Client: Which sequences are we discussing? Start with the target, an anti-sigma factor antagonist from bacteria.

Consultant: The target chain, possibly one domain of the full protein, reads: MALTVNIENKGKEAFITLAGQLDSAAAPSFRDAVDQVFAQPEKPEKLIIIMNDLEYMASAGLRCLVFAKQKAGATVPIVLSGVTEEVYETIEMTGFHHSVEIVENYASNA
The starting antibody, VH and VL, reads: VH: QVQLVQSGAEVKKPGSSVKVSCKASGYTFTNARVHWVRQAPGQGLEWMGWIKPRSGETQYNEKFKGRVTITADKSTSTAYMELSSLRSEDTAVYYCARFFRQTGYWGQGTTVTVSS VL: DIQMTQSPSSLSASVGDRVTITCKASQNIIFRLAWYQQKPGKAPKSLISSATNLQSGVPSRFSGSGSGTDFTLTISSLQPEDFATYFCQQSFSGLYTFGQGTKVEIK

Backbone model:
Amino acid sequence: MALTVNIENKGKEAFITLAGQLDSAAAPSFRDAVDQVFAQPEKPEKLIIIMNDLEYMASAGLRCLVFAKQKAGATVPIVLSGVTEEVYETIEMTGFHHSVEIVENYASNA
Amino acid sequence: QVQLVQSGAEVKKPGSSVKVSCKASGYTFTNARVHWVRQAPGQGLEWMGWIKPRSGETQYNEKFKGRVTITADKSTSTAYMELSSLRSEDTAVYYCARFFRQTGYWGQGTTVTVSS
Amino acid sequence: DIQMTQSPSSLSASVGDRVTITCKASQNIIFRLAWYQQKPGKAPKSLISSATNLQSGVPSRFSGSGSGTDFTLTISSLQPEDFATYFCQQSFSGLYTFGQGTKVEIK
Repeated sequence: MALTVNIENKGKEAFITLAGQLDSAAAPSFRDAVDQVFAQPEKPEKLIIIMNDLEYMASAGLRCLVFAKQKAGATVPIVLSGVTEEVYETIEMTGFHHSVEIVENYASNA
Repeated sequence: QVQLVQSGAEVKKPGSSVKVSCKASGYTFTNARVHWVRQAPGQGLEWMGWIKPRSGETQYNEKFKGRVTITADKSTSTAYMELSSLRSEDTAVYYCARFFRQTGYWGQGTTVTVSS
Repeated sequence: DIQMTQSPSSLSASVGDRVTITCKASQNIIFRLAWYQQKPGKAPKSLISSATNLQSGVPSRFSGSGSGTDFTLTISSLQPEDFATYFCQQSFSGLYTFGQGTKVEIK
């Protein structure tokens, strides 16, 4: 399925929801969402990426996650929620799982 | 909390089939494989196969020679394992399990006894 | 298929002993190895993931080490409740296999 990307703020937390397939062609959509989150007047206290319906992620998608971490810096933790087994294996192989928090179901503070 | 709850014990005759259910909760059912593992009395753990609930894709241990069928119902978050042409050596406890993010969550086990 | 060979098959030890169980993979599985504890009549319980990661609620006397093909589970000071069978499991690629198990008996 083609990638869909949605952004939502809940209080001081920013949410990006990914669904479908994050291949090379779709990577700009995710990158744009990250840019939009960090272009907001107030920087979020936390970025949550909802991945329950993300079926696949190519290396380009992983580079977008790295980009998100670069934008977040040391002050904005990134949480990956609902990561599929296949996507997790991709993240783990590169060691990027050390750079983010990964949870089954993120509970919003809203 | 991840939970896997299995159907009750079965007593079967040789040559028949058994179908064991495994209802999952506490996580998004379609995000991880569901595995089936059996353990004969006094023996080790024997992996039987897995299913990816999202796609229906399966992988089986060749030992079972096409006797095992693993299925999933996404609407009820339930996986099933059917073993056919039962033999007395199929007497075992059958577990469903999730082996995702390096953590194994196991069902309580279902005892299947095959005797004439 | 990736075969997992555990050593020893069984051992007897006293409370307070250091116990070491090894697991050897037939090919490189990097860090894709888990350790489980099983008590009679119970489902297995996760102890260690990714070769070294201690699971929540597992006592710190348990530790895992190794990578590639050679892995070790260590119990630094054996307790009465550690009487059990221990299994390693590889999760590399699409096929999952268990070691044959190591039964730990307390003298």
Residues are numbered sequentially along each chain. All the structures and binding outcomes we discuss are computed, not measured in a laboratory.

Client: What does the binding site look like?

Consultant: It is strongly acidic. A helix offers Glu85, Glu86, Tyr88, Glu89, Glu92 and His97. Loops add Asn52, Leu54, Glu55, Gly82, Val83, Thr84 and Glu104, and a strand adds Ile102. In the starting model, CDR-H1 and CDR-H3 of VH cover most of this surface, CDR-H2 reaches Asn52 and Glu86, and CDR-L1 of VL meets Glu92.

Client: Trial 1 makes two VH substitutions, Arg54 to Ser in CDR-H2 and Arg98 to Trp in CDR-H3. What do the arginines do?

Consultant: The side chain of Arg54 hydrogen-bonds to the backbone of target Asn52, and Arg98 forms a salt bridge with target Glu104. The pair underperforms the baseline in silico, so the starting design stays. Neither Ser54 nor Trp98 holds a steady contact. A likely reason is that both new side chains are uncharged, and Trp98 cannot replace the salt bridge to Glu104.

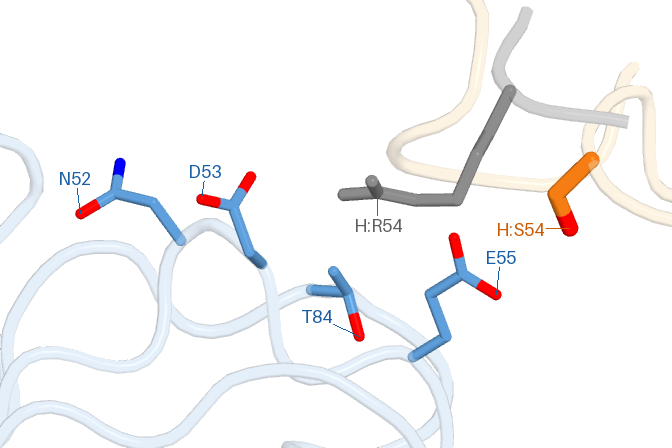
VH Arg54 to Ser near target Asn52, Asp53, Glu55 and Thr84, with the old side chain in gray, the new one in orange and the target's residues in blue. Here and below, any dashes link polar atoms that lie close in one sampled model; some don't hold up in repeat predictions, and the text doesn't count them.

Client: Trial 2 trims two aromatics to leucine: Phe100 to Leu in VH and Phe31 to Leu in VL.

Consultant: VH Phe100, in CDR-H3, packs against target Thr84, Glu85 and Tyr88, while VL Phe31, in CDR-L1, packs against Glu92. In silico the result is level with the baseline, which is kept. Leu100 still packs on Glu85, but VL Leu31 has no steady contact. Leucine is hydrophobic too, which may explain why so little changes overall.

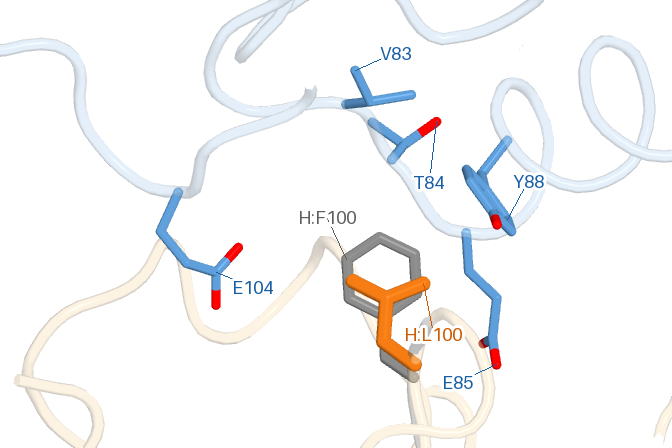
VH Phe100 to Leu, with target Val83, Thr84, Glu85, Tyr88 and Glu104.

Client: Trial 3 stays in VH: Lys52 to Ala in CDR-H2 and Gln102 to Arg in CDR-H3.

Consultant: Lys52 has a salt bridge with target Glu86, and Gln102 hydrogen-bonds to Glu92. Together the substitutions underperform in silico, and the baseline is unchanged. Ala52 gives up the positive charge, the probable cost here. Arg102 adds a charge but finds no steady partner in the model.

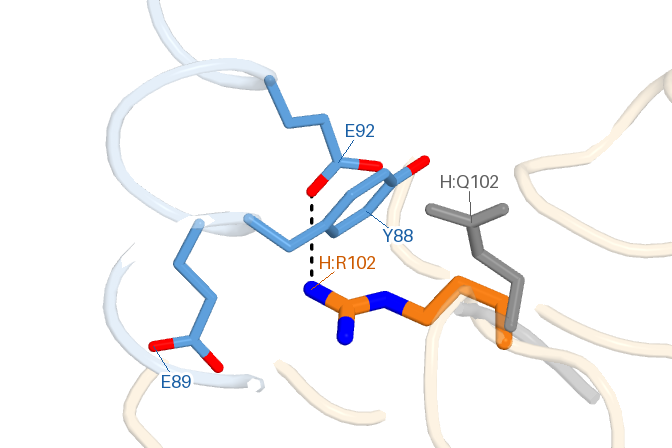
VH Gln102 to Arg beside target Tyr88, Glu89 and Glu92.

Client: In trial 4, VH Arg54 goes to Leu, VL Phe31 to Trp and VL Tyr96 to Ile. What is at stake?

Consultant: Arg54 bonds to the backbone of Asn52, VL Phe31 packs on Glu92, and VL Tyr96, in CDR-L3, only grazes Glu85. Measured against the baseline, this triple underperforms in silico and is dropped. Leu54 packs on Glu55 instead, Trp31 still covers Glu92, and Ile96 loses its slight contact. VH Arg101 also loses its salt bridge with Glu104. Leucine's lack of polarity beside an acidic loop may contribute, though no single change can be blamed.

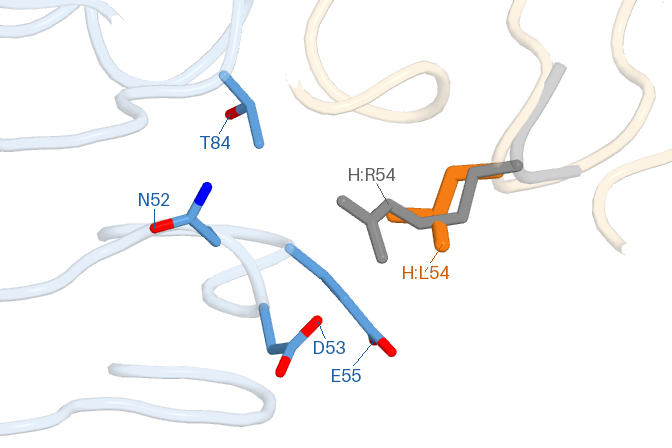
VH Arg54 to Leu, with target Asn52, Asp53, Glu55 and Thr84.

Client: Trial 5 combines VH Arg54 to Thr, VH Gln102 to Val and VL Arg32 to Val.

Consultant: Those residues supply the bond to the Asn52 backbone, the hydrogen bond to Glu92 and a salt bridge to Glu92, respectively. The combination underperforms in silico, leaving the baseline in place. The model cannot settle on a reliable placement for this variant, so its new contacts can't be read. Removing two positive charges from an acidic site is a plausible cause.

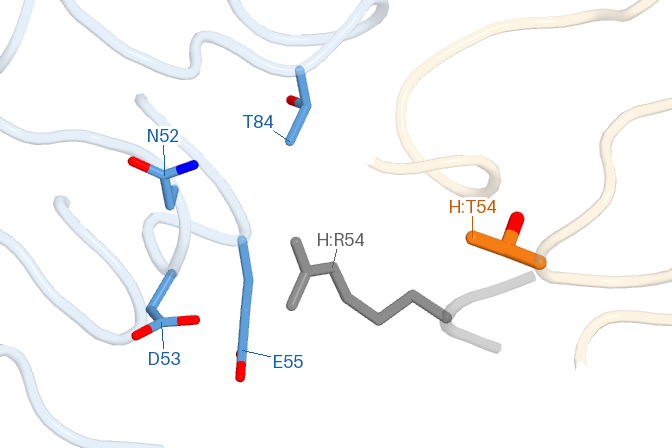
VH Arg54 to Thr, shown with target Asn52, Asp53, Glu55 and Thr84.

Client: Trial 6 has three VH substitutions: Tyr27 to Gln and Arg33 to Tyr in CDR-H1, and Arg98 to Tyr in CDR-H3.

Consultant: Tyr27 lightly touches Glu104 and Asn105. Arg33 packs on Glu85, bonds to it through its own backbone, and forms salt bridges with Glu85 and Glu89. Arg98 pairs with Glu104. Again the variant underperforms the baseline in silico and isn't adopted. Tyr33 keeps only the packing on Glu85, Tyr98 has no steady contact, and Gln27 still brushes Glu104. VH Arg101 swings to Glu85 with a new salt bridge, but that apparently doesn't make up for two lost arginines.

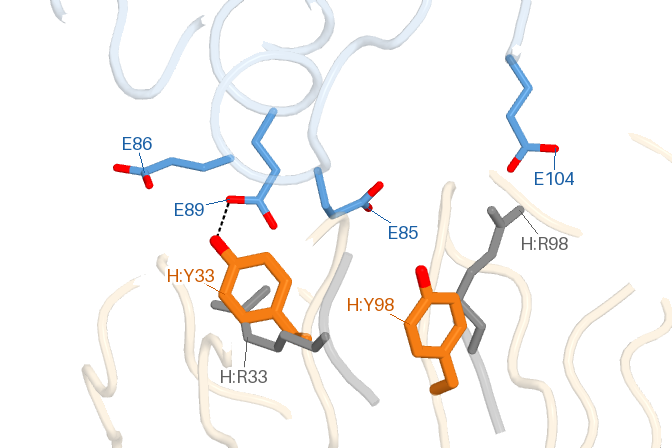
VH Arg33 to Tyr and Arg98 to Tyr, with target Glu85, Glu86, Glu89 and Glu104.

Client: Trial 7 alters neighbors in CDR-H3 of VH, Phe99 to Leu and Phe100 to Lys.

Consultant: Phe99 has no steady target contact; Phe100 is the one packing on Thr84, Glu85 and Tyr88. The double substitution underperforms in silico, and the baseline holds. Lys100 gains a salt bridge with Glu104, a hydrogen bond to the Val83 backbone and packing on Val83, while Leu99 grazes Glu85. The likely cost is the aromatic packing, which lysine cannot reproduce.

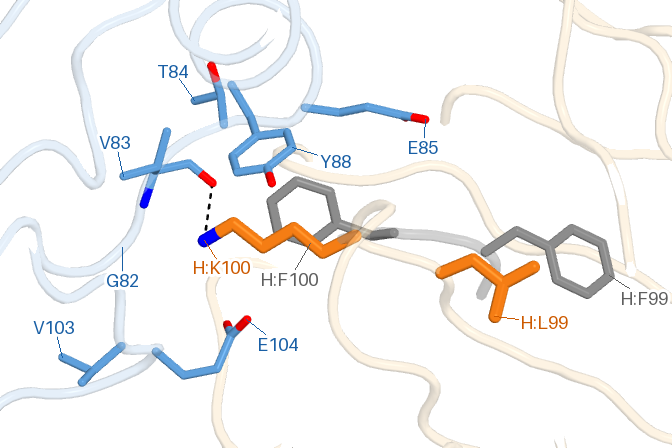
VH Phe100 to Lys and Phe99 to Leu, with target Gly82, Val83, Thr84, Glu85, Tyr88, Val103 and Glu104.

Client: Trial 8 puts Arg98 to Lys alongside Gln102 to Arg, both in CDR-H3 of VH.

Consultant: The old residues are the salt bridge to Glu104 and the hydrogen bond to Glu92. This version underperforms in silico, so nothing is carried forward. Yet Lys98 keeps its salt bridge, and Arg102 now makes one with Glu92. The whole pose shifts, however, and VH Phe100 loses its packing on Thr84, Glu85 and Tyr88. That loss may outweigh the charge pairs.

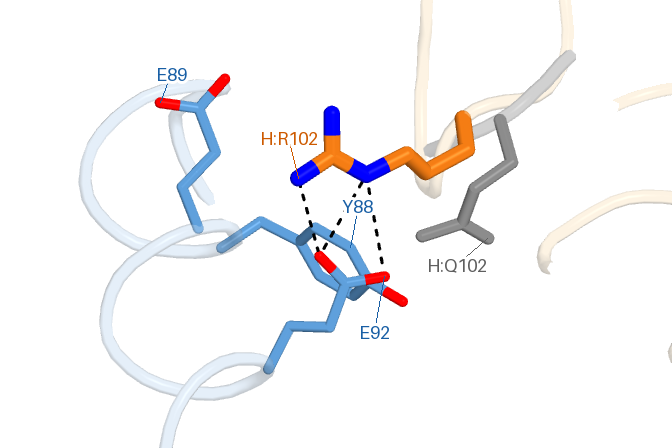
VH Gln102 to Arg, with target Tyr88, Glu89 and Glu92.

Client: Trial 9 changes Phe99 to Tyr and Arg101 to Lys, again in CDR-H3 of VH.

Consultant: Phe99 makes no steady contact. Arg101 packs on Tyr88 and Ile102, hydrogen-bonds to the Ile102 backbone and forms a salt bridge with Glu104. The pair outperforms the baseline in silico, and both substitutions are carried forward. Lys101 keeps everything except the salt bridge, and Tyr99 grazes Glu85. VH Tyr27 now packs on Glu104, while Phe100 moves from its former partners to Val103. With gains and losses this mixed, the contacts don't explain the improvement.

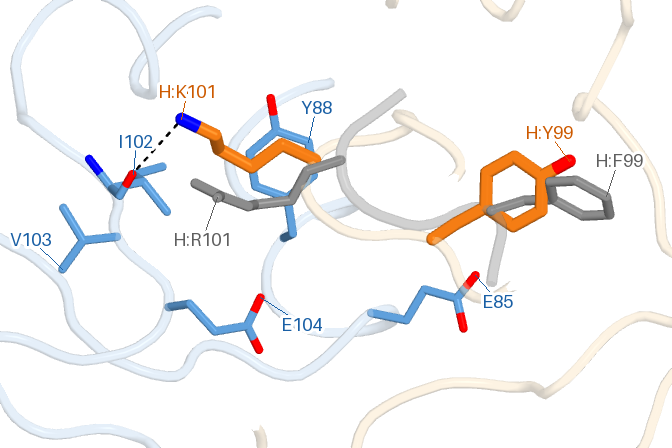
VH Arg101 to Lys and Phe99 to Tyr, with target Glu85, Tyr88, Ile102, Val103 and Glu104.

Client: Trial 10, on that new baseline, takes VH Asn31 to His, Val34 to Ala and Lys52 to Phe.

Consultant: Asn31, in CDR-H1, bonds to the backbones of Asn52 and Gly82, packs on Thr84 and pairs backbone to backbone with Glu85. Val34 has no steady contact, and Lys52 now barely meets Glu86. In silico, the triple underperforms and the baseline stands. His31 keeps the old contacts and adds packing on Asn52; Phe52 packs on Glu86. Tyr27 and Val2 of VH, though, stop packing on Glu104. The contacts alone don't settle why it falls behind.

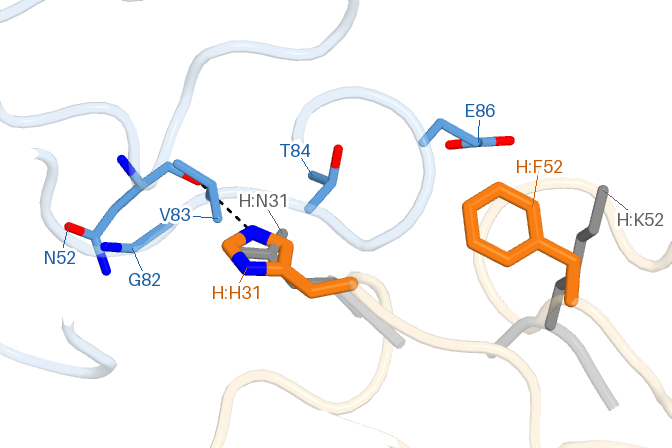
VH Asn31 to His and Lys52 to Phe, with target Asn52, Gly82, Val83, Thr84 and Glu86.

Client: Trial 11 replaces VH Tyr99 with Ser and VL Phe31 with Met.

Consultant: Tyr99 grazes Glu85, and VL Phe31 packs on Glu92. The design underperforms the baseline in silico and is set aside. Ser99 does hydrogen-bond to Glu85, but VL Met31 has no steady contact, and VH Phe100 no longer packs on Val103. Losing aromatic bulk may matter more than gaining one polar contact, although the two substitutions aren't separated.

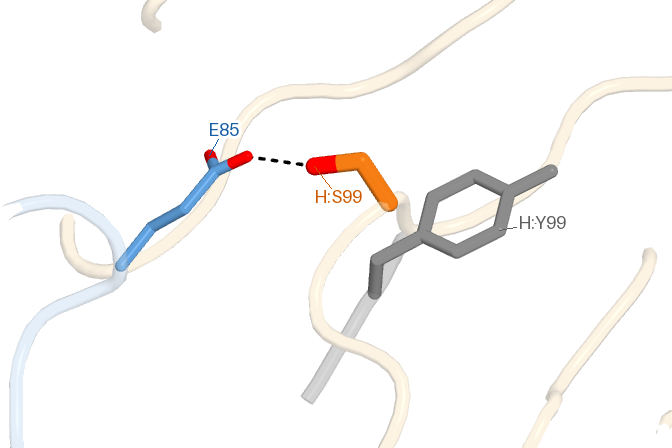
VH Tyr99 to Ser beside target Glu85.

Client: Trial 12 uses Asn31 to His and Lys52 to Phe in VH, leaving Val34 alone.

Consultant: The old contacts are as in trial 10: Asn31 holds the Asn52 and Gly82 backbones, Thr84 and Glu85, and Lys52 barely reaches Glu86. This pair also underperforms in silico, and the baseline remains. His31 packs on Asn52 and Thr84 but drops the Gly82 bond, and Phe52 packs on Glu86. Restoring Val34 is therefore not enough to overtake the baseline, and the contacts offer no clear reason.

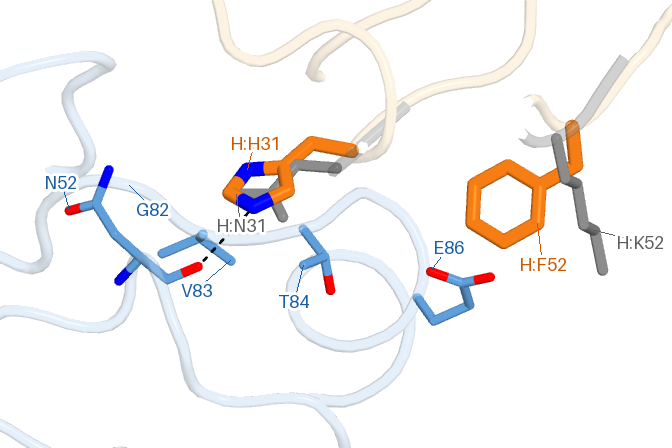
VH Asn31 to His and Lys52 to Phe without the Val34 substitution, with target Asn52, Gly82, Val83, Thr84 and Glu86.

Client: Trial 13 takes the same Asn31 to His and Lys52 to Phe, and adds Tyr99 to Phe.

Consultant: Tyr99 only grazes Glu85; the other two start with the contacts just described. This triple outperforms the baseline in silico, and all three substitutions are carried forward. His31 and Phe52 sit much as in trial 12, and Phe99 still just touches Glu85. VH Arg54 now bonds to the Glu55 backbone, and Phe100 packs on Glu85. Since Phe99 is the only difference from trial 12, it tips the prediction in this setting. Phenylalanine is less polar than tyrosine, but its slight contact doesn't show why that helps.

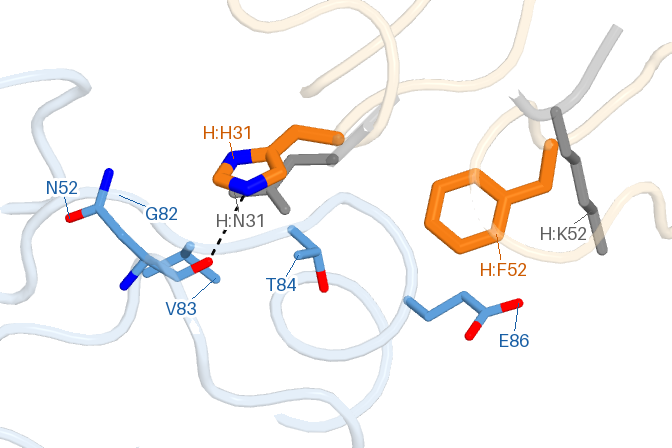
VH Asn31 to His and Lys52 to Phe in the trial 13 design, with target Asn52, Gly82, Val83, Thr84 and Glu86.

Client: Trial 14 tries His31 to Ser in VH and Ser50 to Thr in VL.

Consultant: His31 bonds to the Asn52 backbone, packs on Asn52 and Thr84, and pairs with Glu85 through its backbone. VL Ser50, in CDR-L2, barely touches Glu92. The result underperforms in silico by a wide margin, and the baseline is retained. Ser31 keeps Thr84 and the backbone pairing but loses Asn52, while VL Thr50 behaves like the serine. Serine is probably too small to replace histidine's ring.

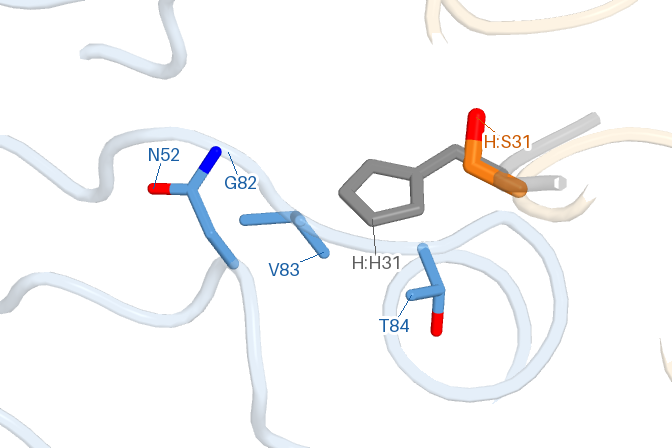
VH His31 to Ser, with target Asn52, Gly82, Val83 and Thr84.

Client: Trial 15 pairs Arg54 to Lys in CDR-H2 with Lys101 to Leu in CDR-H3, both VH.

Consultant: Arg54 bonds to the Glu55 backbone and packs on that residue. Lys101 packs on Tyr88 and bonds to the Ile102 backbone. Together they outperform the baseline in silico, so both are carried forward. Lys54 keeps the backbone bond, and Leu101 packs on Tyr88 and Glu104. VH Phe100 adds packing on Val83, and Gln102 switches its hydrogen bond from Glu92 to Tyr88. Hydrophobic Leu101 plausibly suits Tyr88, but the trial doesn't divide the credit.

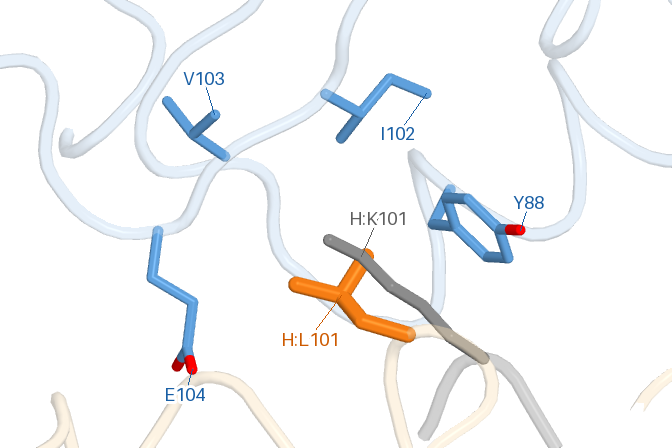
VH Lys101 to Leu, with target Tyr88, Ile102, Val103 and Glu104.

Client: Trial 16 alters CDR-H1 of VH twice, His31 to Gln and Arg33 to His.

Consultant: His31 touches Asn52, Gly82, Thr84 and Glu85, while Arg33 packs on Glu85 and forms salt bridges with Glu85 and Glu89. The pair underperforms in silico, and heavily; the baseline stays. Gln31 bonds to the Val83 backbone but loses its packing. His33 still packs on and bonds to Glu85, without the salt bridges. Histidine is smaller than arginine and less reliably charged, a likely part of the cost.

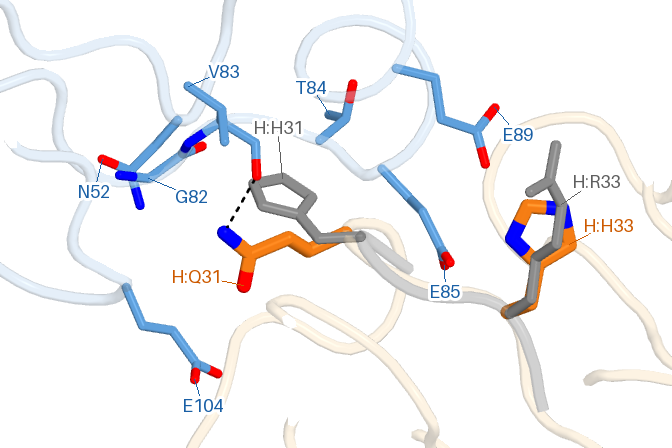
VH His31 to Gln and Arg33 to His, with target Asn52, Gly82, Val83, Thr84, Glu85, Glu89 and Glu104.

Client: Trial 17 has VH Lys54 to Met and Phe100 to Ile.

Consultant: Lys54 bonds to the Glu55 backbone, and Phe100 packs on Val83, Thr84, Glu85 and Tyr88. This design falls far short of the baseline in silico and is rejected. Met54 packs on Glu55 and Thr84 but loses the hydrogen bond, and Ile100 no longer reaches Val83 or Tyr88. New salt bridges from VH Arg33 to Glu86 and VL Arg32 to Glu89 don't rescue it. Losing the aromatic ring and a positive charge together is the likely problem.

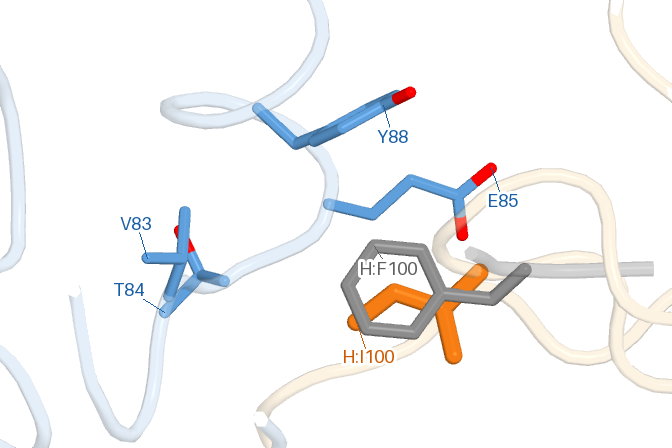
VH Phe100 to Ile, with target Val83, Thr84, Glu85 and Tyr88.

Client: Where does the series end?

Consultant: The trial 15 design is the overall best, and it outperforms the starting antibody in silico by a large margin. It differs from the start only in VH: Asn31 to His, Lys52 to Phe, Arg54 to Lys and Arg101 to Leu. Position 99 is back to its original Phe. The final VH and VL read: VH: QVQLVQSGAEVKKPGSSVKVSCKASGYTFTHARVHWVRQAPGQGLEWMGWIFPKSGETQYNEKFKGRVTITADKSTSTAYMELSSLRSEDTAVYYCARFFLQTGYWGQGTTVTVSS VL: DIQMTQSPSSLSASVGDRVTITCKASQNIIFRLAWYQQKPGKAPKSLISSATNLQSGVPSRFSGSGSGTDFTLTISSLQPEDFATYFCQQSFSGLYTFGQGTKVEIK

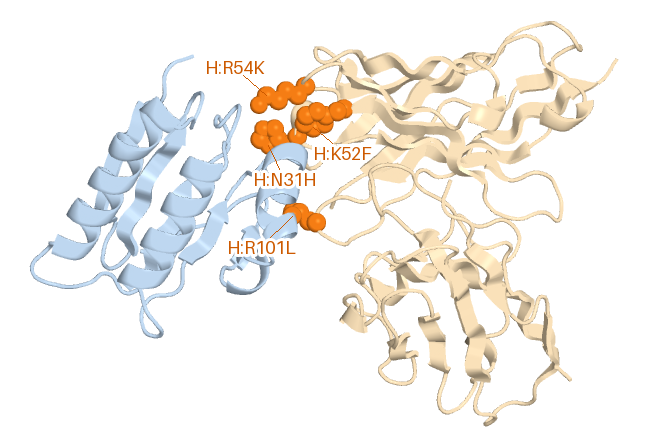
The whole final complex, with the target in pale blue, the binder in pale orange and the side chains that differ from the start as orange spheres.

Client: So what does this target want from a binder?

Consultant: The predictions favor positive charge at selected points, with aromatic and hydrophobic packing between them. In VH, Arg33 should stay: its salt bridges with Glu85 and Glu89 are lost with Tyr or His, and both variants underperform, though each carried other substitutions. Arg98 facing Glu104 looks similar, but even Lys98, which keeps the salt bridge, came in a losing pair.

Position 100 favors a large aromatic. Leu was level in one pairing, while Lys and Ile were in losing ones. At position 99, Phe is favored over Tyr once His31 and Phe52 are present. His31 suits the Asn52 and Thr84 surface better than Ser or Gln in the variants tried, but its own advantage over Asn is never isolated.

At position 54, a basic side chain that can bond to the loop backbone is favored; Ser, Leu, Thr and Met all appear in losing combinations. Position 101 is more tolerant: it can give up its charge for Leu, which packs on Tyr88. Phe52 can pack on Glu86, but its benefit depends on its surroundings. Gln102 is best left alone, as Arg and Val both came in losing designs. In VL, Arg32 pairs with Glu92, and its one replacement, Val, was in a losing triple.

What to avoid is stripping positive charge from Arg33, shrinking the side chain at position 31, or assuming that an extra charge near a glutamate will pay if it costs Phe100 its packing.